Engineer: A phenylalanine on a helix, beside a strand available for backbone pairing, marks this site on UPF0102 protein HKBW3S34_00748 from Candidatus Hakubella thermalkaliphila.

The target sequence is: MDMALSKGARGELLARQFLAQNGYTIIHTNYRCKIGEIDIIALRGETLSFVEVRSRYSSTVCHPLESVDWIKQWKIKRIAELFLSRNGKYGHLKVRFDIVTILQEGQRRTLQHIPDAFR

The starting minibinder, 93 residues long, is: SSDDLADSLRNRRPVRLDRDDYRRIDRMMDEVGFNQEEYNAYYEDDDGNPVLFRIERDRRGRLTINASASPNLSREETVDIILEVVAQFRDIQ

Here is the predicted structure of the unmutated complex.
């Protein structure tokens, strides 16, 4: 394994730890198929969450993300449908699409878990 | 690495928020279009001082805020951090 973790991989690791601290069981990380990937699939109680992790750094305060986020949201929904079709044991759960954001500004670090961020 | 997050999460104690703190946070949530039933956030300052908080809104709209912060932070500093983090929600939309 090469490496320093990329900014995305580091963010996903922090997001997993944050979610676990908040009582989530991590079902998958980097769930991939031909359509794309979902960063984290997590379970708490009766809710199955498909989580997108977004990392930002202070040198780039950029948010022309709506159009890209919309396409990514559409892909996540498609991947979630595939996951559920292959994993019927989760079929009774409430499905939710969440975002975890990570903002790094020098040594300062902010993580936010936004449940039900899109439908 | 990720080990630092675990240590920071342990270095916290509960912070009691008063009615004015709730009003200020609720107002910021409204301003940025925050309508989630549940929201969790973690903040770490330049010195490694953590703030962790959860905001919940029930079906009647009643707000519950659970906050914990480094012993090195005052209540006022903790509230200011919560406000700043909630304000970042505008940038996520």
């Amino acid at each position: 394994m090469d490496m320093a973790l990329s900014k995305g991989a580091r963010g996903e690791l922090l997001a997993r730890q944050f979610l676990a601290q908040n009582g989530y069981t991590i079902i998958h990380t980097n769930y991939r198929c031909k359509i794309g990937e979902i960063d984290i699939i997590a379970l708490r109680g009766e809710t199955l969450s498909f989580v997108e992790v977004r990392s930002r750094y202070s040198s780039t305060v950029c948010h022309p993300l709506e159009s890209v986020d919309w396409i990514k949201q559409w892909k996540i929904k498609r991947i979630a449908e595939l996951f559920l079709s292959r994993n019927g044991k989760y079929g009774h759960l409430k499905v939710r699409f969440d975002i975890v954001t990570i903002l790094q500004e020098g040594q300062r670090r902010t993580l936010q878990h936004i449940p039900d961020a899109f439908r | 690495s990720s080990d630092d997050l675990a240590d920071s999460l342990r270095n916290r104690r509960p912070v009691r928020l008063d009615r004015d703190d709730y009003r200020r946070i609720d107002r910021m949530m409204d301003e940025v279009g925050f309508n989630q039933e549940e929201y969790n956030a973690y903040y770490e300052d330049d010195d490694g001082n953590p703030v962790l908080f959860r905001i919940e809104r029930d079906r009647r709209g009643r707000l519950t805020i659970n906050a914990s912060a480094s012993p090195n932070l005052s209540r006022e500093e903790t509230v200011d951090i919560i406000l700043e983090v909630v304000a970042q929600f505008r940038d996520i939309q």

How do they meet?

Analyst: All structures and outcomes here are computed predictions, not measurements. The binder's first strand pairs with the target strand at Arg109, Leu111 and His113, and covers that phenylalanine, Phe18. Its first helix meets target Leu14 and Gln21, while its third lies over target Thr110, Gln112 and Ile114. Each mutant is built on, and compared with, the best design so far, the incumbent.

Engineer: In the binder, loop residue Ser2 has no steady partner, and third-helix Asp91 grazes target His63. What does S2H/D91R do?

Analyst: It ranks about the same, so the starting design stays. His2 only brushes target Arg109, and Arg91 finds no lasting contact, which probably leaves little to gain or lose.

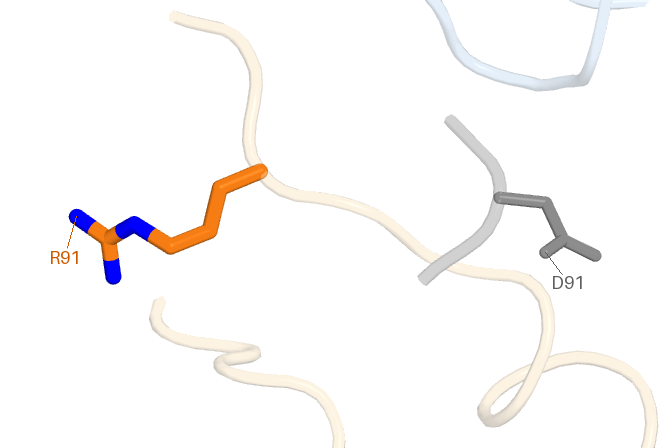
D91R, with the old binder laid onto the new pose, the old side chain gray and the new orange; target residues, blue in close-ups, are too distant to appear. The close-ups each come from a single predicted structure, whose polar contacts are dashed; the text counts only contacts that most of the models share.

Engineer: Binder Leu52, on the second strand, rests against target Phe18. What about L52Y?

Analyst: The predicted effect is neutral, and leucine stays. Tyrosine keeps that contact and hydrogen bonds to target Asn22. The bond may merely replace one with water.

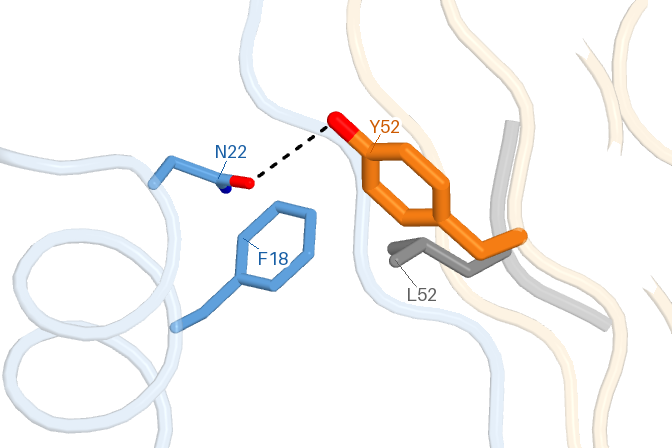
L52Y with target Phe18 and Asn22.

Engineer: On the binder's first strand, Glu38 forms a salt bridge with target Arg44, while Asn40 touches target Phe18 and Asn22 and pairs with the His113 backbone. And E38N/N40D?

Analyst: The ranking hardly moves, so neither is kept. Asp40 preserves the asparagine's contacts, while Asn38 gives up the bridge. The contacts don't explain why that loss is tolerated.

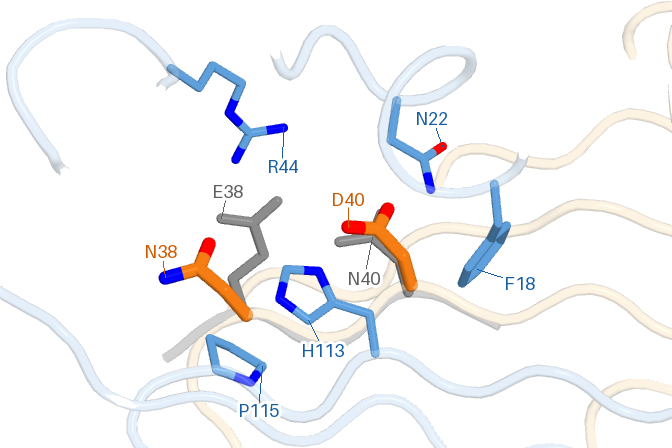
E38N/N40D with target Phe18, Asn22, Arg44, His113 and Pro115.

Engineer: Binder Tyr42, on the same strand, lies against target Phe18 and Leu111 and pairs with the latter's backbone. How does Y42F fare?

Analyst: It is predicted to stabilize the complex and becomes the incumbent. Phe42 keeps the same packing and backbone bond. Since only the hydroxyl is removed, this hydrophobic patch probably prefers a ring with no polar group to strip of water.

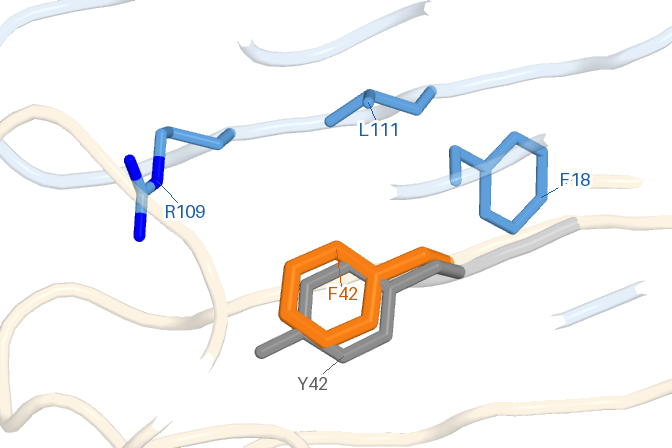
Y42F with target Phe18, Arg109 and Leu111.

Engineer: Binder Leu5, in the first helix, touches target Leu14 and Phe18, and its backbone bonds to Gln17. Binder Ala41, on the first strand, skims target Phe18, Leu111 and Gln112. What comes of L5E/A41L?

Analyst: The modelled interaction gets much weaker. Glu5 forms salt bridges with target Arg10 and Arg109, and Leu41 meets target Gln112. These may be poor compensation for the lost hydrophobic packing, though either substitution could be responsible.

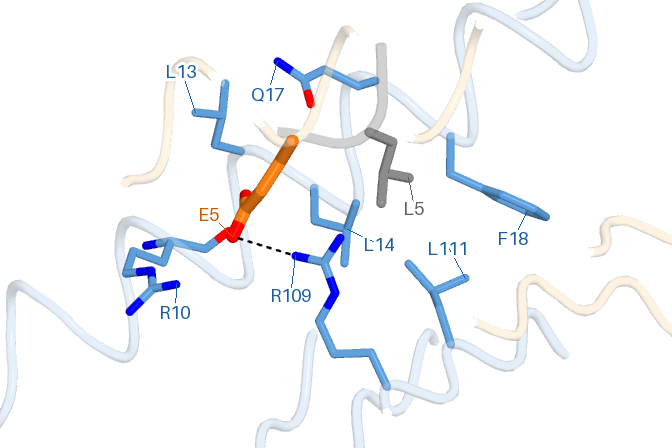
L5E with target residues including Arg10, Leu14, Phe18 and Arg109.

Engineer: L5V/Y43I changes that leucine along with binder Tyr43, a strand residue in light contact with target Arg108, Arg109 and Thr110. The result?

Analyst: It ranks far worse. Val5 touches target Leu14 and Gln17 but no longer Phe18, and Ile43 settles on target Thr110. Valine may lack the reach, but its effect isn't isolated.

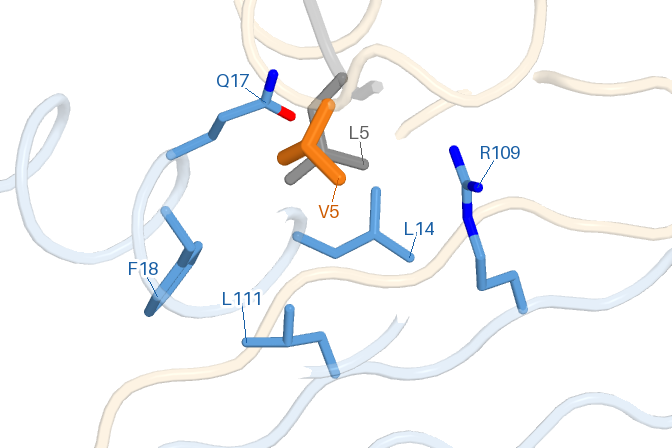
L5V with target Leu14, Gln17, Phe18, Arg109 and Leu111.

Engineer: Binder Val85, in the third helix, sits on target Thr110. What if it changes with Leu5, in L5T/V85P?

Analyst: The calculation strongly disfavors the pair and yields no reliable arrangement from which to read contacts. Proline could disrupt the helix, and threonine is shorter and more polar than leucine.

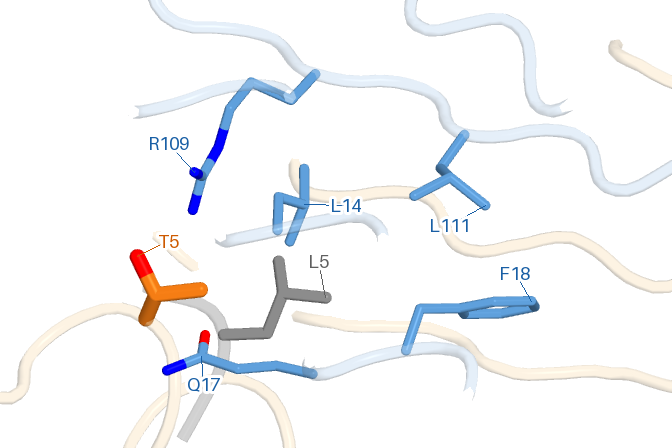
L5T with target Leu14, Gln17, Phe18, Arg109 and Leu111.

Engineer: On the binder's first strand, Tyr39 hydrogen bonds to target Gln112 and covers Ile114, while Glu44 holds target Arg109 by backbone pairing and a salt bridge. What about Y39D/E44T?

Analyst: The predicted effect is strongly negative. The binder shifts, and its Asp39 takes over target Arg44 from Glu38. Thr44 bonds to target Thr110 and the Arg109 backbone. Losing the aromatic packing may matter, but the substitutions can't be separated.

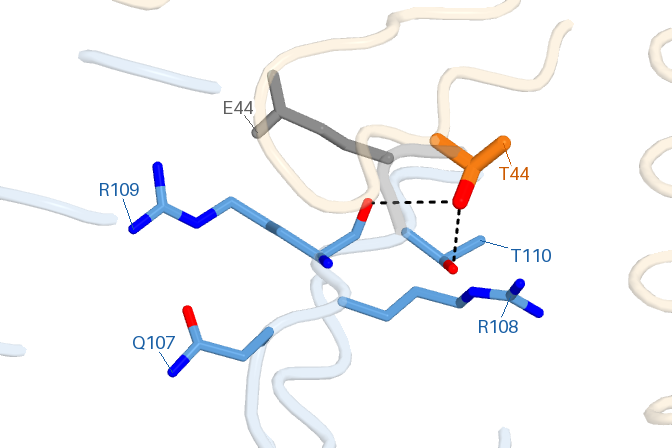
E44T with target Gln107, Arg108, Arg109 and Thr110.

Engineer: Binder Ser2 now grazes target Arg109, the partner of binder Glu44. How does S2R/E44Q do?

Analyst: The modelled interaction gets stronger, and both join Y42F in the incumbent. Gln44 keeps the backbone pairing and trades the salt bridge for a hydrogen bond. Arg2 bonds to the target Gln107 backbone and, despite their like charges, lies against target Arg109, which also bonds to binder Ser8. This network may explain the gain, though neither substitution earns the credit alone.

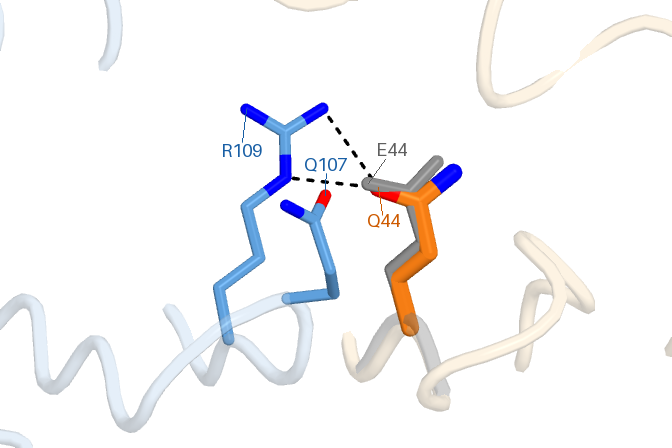
E44Q with target Gln107 and Arg109.

Engineer: Binder Tyr43 still only skims target Arg108 through Thr110. What does Y43A do?

Analyst: It ranks worse. Ala43 remains in slight contact, but binder Arg2 loses its hydrogen bonds to target Gln107 and Arg109. The ring may support the interface indirectly by holding its neighbors in place.

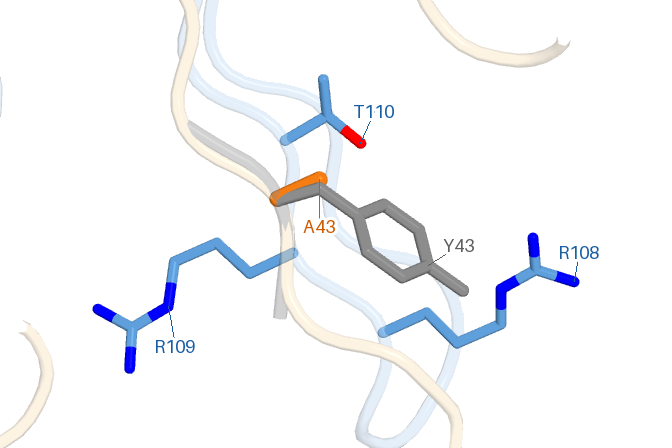
Y43A with target Arg108, Arg109 and Thr110.

Engineer: In this incumbent, Leu5 nestles against target Gln17 and Phe18. And L5H?

Analyst: It is predicted to destabilize the complex greatly. His5 leaves both partners and merely brushes target Arg109, and binder Arg2 loses its hydrogen bonds. A flat, polar ring seems a poor fit for the leucine's place.

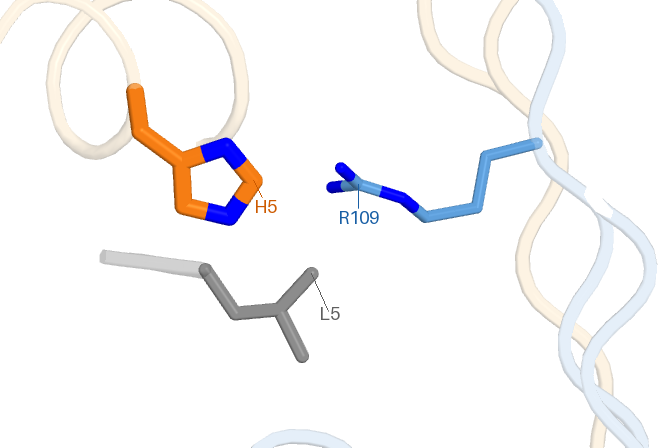
L5H with target Arg109, the old binder laid onto the new pose.

Engineer: Binder Phe42 contacts target Phe18, Arg109 and Leu111. What happens with F42H?

Analyst: That mutant ranks far worse. His42 keeps the backbone bond and the Phe18 contact, but stops packing against the other two, and binder Arg2 again loses its bonds. As with tyrosine, polarity appears costly here.

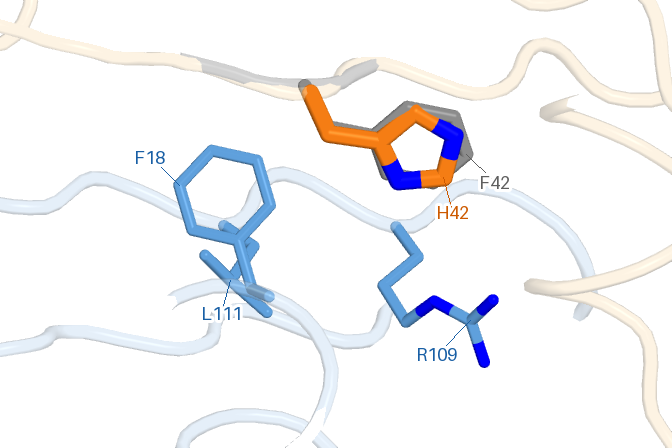
F42H with target Phe18, Arg109 and Leu111.

Engineer: Q36F/F42V changes the same phenylalanine plus binder Gln36, a loop residue resting on target Pro115. How does it compare?

Analyst: The predicted effect is negative. Phe36 moves to target Ile114, and Val42 retains target Phe18 and Leu111 but not Arg109. A smaller penalty than histidine's would fit a hydrophobic preference at binder position 42, although Q36F clouds the comparison.

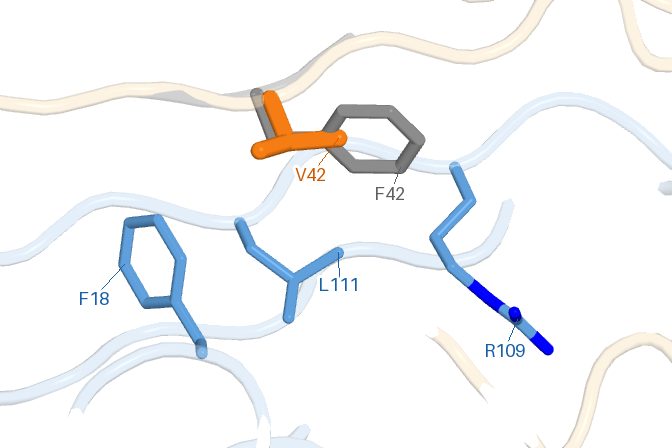
F42V with target Phe18, Arg109 and Leu111.

Engineer: What about L5A, at the binder leucine touching target Gln17 and Phe18?

Analyst: The modelled interaction becomes far weaker. Ala5 has no persistent contact, and binder Arg2 and Ser8 each lose a hydrogen bond. Alanine suits helices and adds no polarity, so the missing bulk is the likely cause.

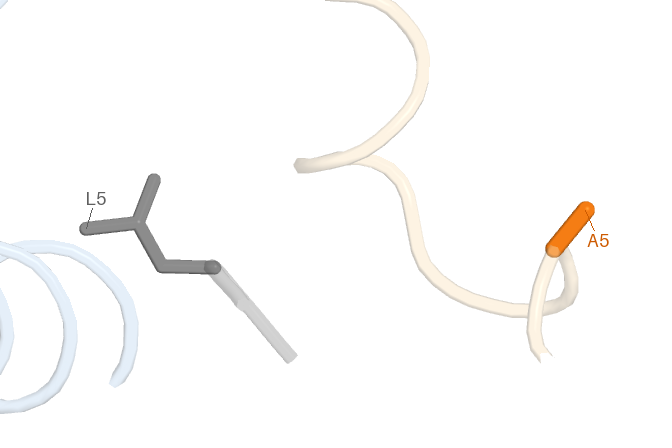
L5A, the old binder laid onto the new pose, with no target residue near enough to draw.

Engineer: Binder Glu38 still pairs with target Arg44. What does E38K do?

Analyst: It is disfavored by the calculation. Lys38 puts a positive charge beside the arginine. Since neutral asparagine is tolerated in the earlier double mutant, repulsion may matter more than the missing bridge.

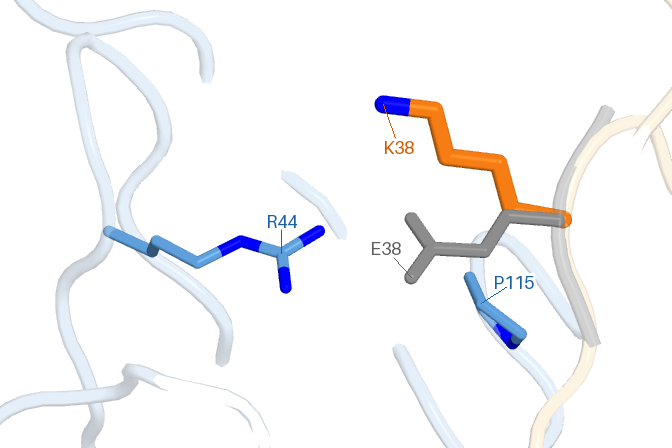
E38K with target Arg44 and Pro115.

Engineer: And L5K/Q36L, where the binder's leucine meets target Gln17 and Phe18 and its glutamine meets target Pro115?

Analyst: The pair ranks far worse. Leu36 reaches target Ile114, but Lys5 finds no stable partner and binder Arg2 loses its bonds. The single substitutions of Leu5 make lysine the likelier cause, without clearing Q36L.

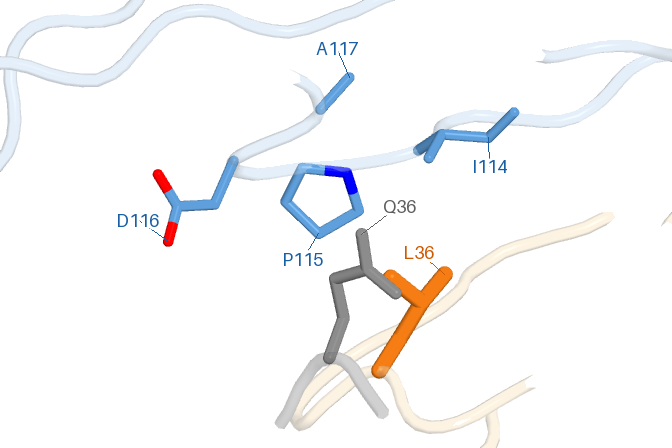
Q36L with target Ile114, Pro115, Asp116 and Ala117.

Engineer: Gln93, at the binder's tail, lightly touches target Ser67. What comes of Q93K?

Analyst: The modelled interaction is essentially unchanged, and the incumbent stays. Lys93 makes the same glancing contact, probably too peripheral to matter.

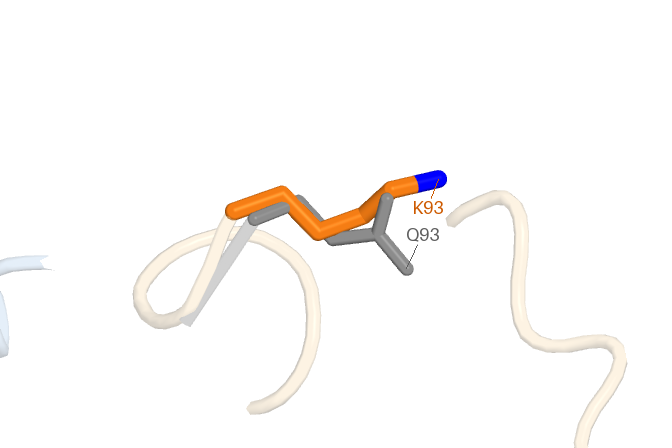
Q93K, with no target residue near enough to draw.

Engineer: Binder Ile92, in the third helix, lies on target Thr101 and Ile114 and shares a backbone bond with target Leu65. And I92L?

Analyst: It ranks about level and isn't adopted. Leu92 keeps Ile114 and leans on Leu65, without the backbone bond or the Thr101 contact. One hydrophobic arrangement apparently serves as well as the other.

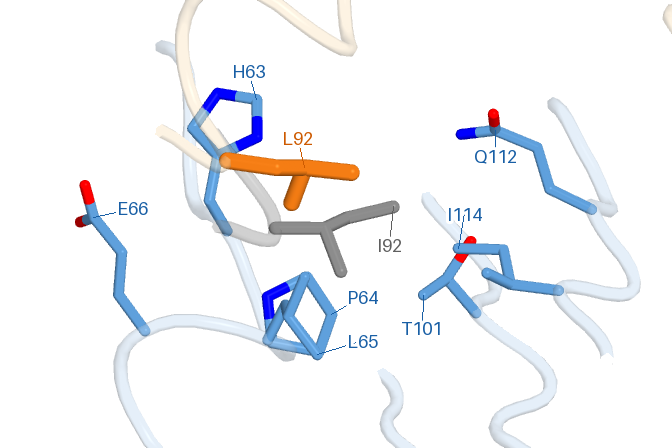
I92L with target residues including Leu65, Thr101 and Ile114.

Engineer: Binder Asp46, in a loop, rests against target Arg108, while binder Glu38 bridges to target Arg44. What about E38K/D46H?

Analyst: The predicted effect is strongly negative. Lys38 loses the bridge and only grazes target Pro115, while His46 contacts target Gln107 and Arg108. The penalty exceeds that of E38K alone, suggesting that D46H adds harm in this pairing, perhaps by removing a negative charge near the arginine.

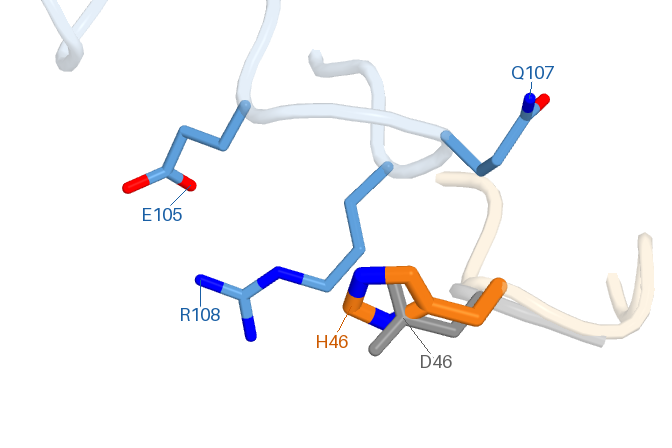
D46H with target Glu105, Gln107 and Arg108.

Engineer: Which design comes out best overall?

Analyst: The one carrying S2R/Y42F/E44Q, which ranks far better than the start and has a confidently predicted interface.

Its sequence is: SRDDLADSLRNRRPVRLDRDDYRRIDRMMDEVGFNQEEYNAFYQDDDGNPVLFRIERDRRGRLTINASASPNLSREETVDIILEVVAQFRDIQ

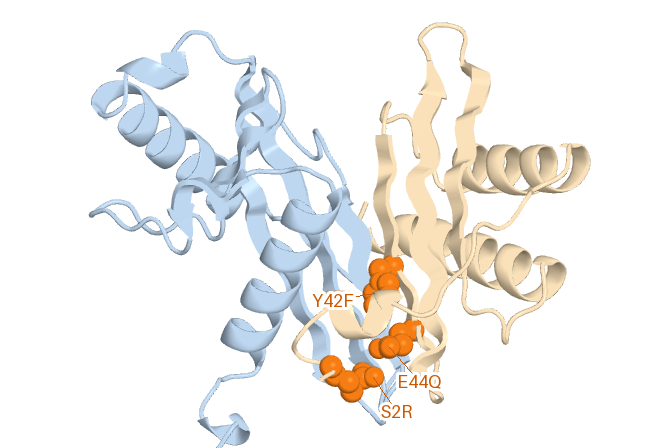
The whole final complex, target pale blue and binder pale orange, with the side chains changed by S2R/Y42F/E44Q as orange spheres.

Engineer: So what does this target want from a binder?

Analyst: The predictions favor a strand whose positions 40, 42 and 44 pair with target His113, Leu111 and Arg109, with hydrophobic side chains around target Phe18. Leucine at binder position 5 and phenylalanine at 42 are the best of those tried. Around target Arg109, they favor binder Arg2 and Gln44 together, with Tyr43 retained beside them. Binder Tyr39, Val85, Phe89 and Ile92 cover the target strand from Thr110 to Ile114, though only position 92 is varied alone, and it accepts leucine too.

They disfavor small or polar replacements for binder Leu5, polar rings at 42, alanine at 43, and a positive charge facing target Arg44. Proline at binder position 85, aspartate at 39 and histidine at 46 are suspect, but appear only in double mutants. In these models, extra salt bridges do not rescue a mutant that gives up the leucine's packing against target Phe18.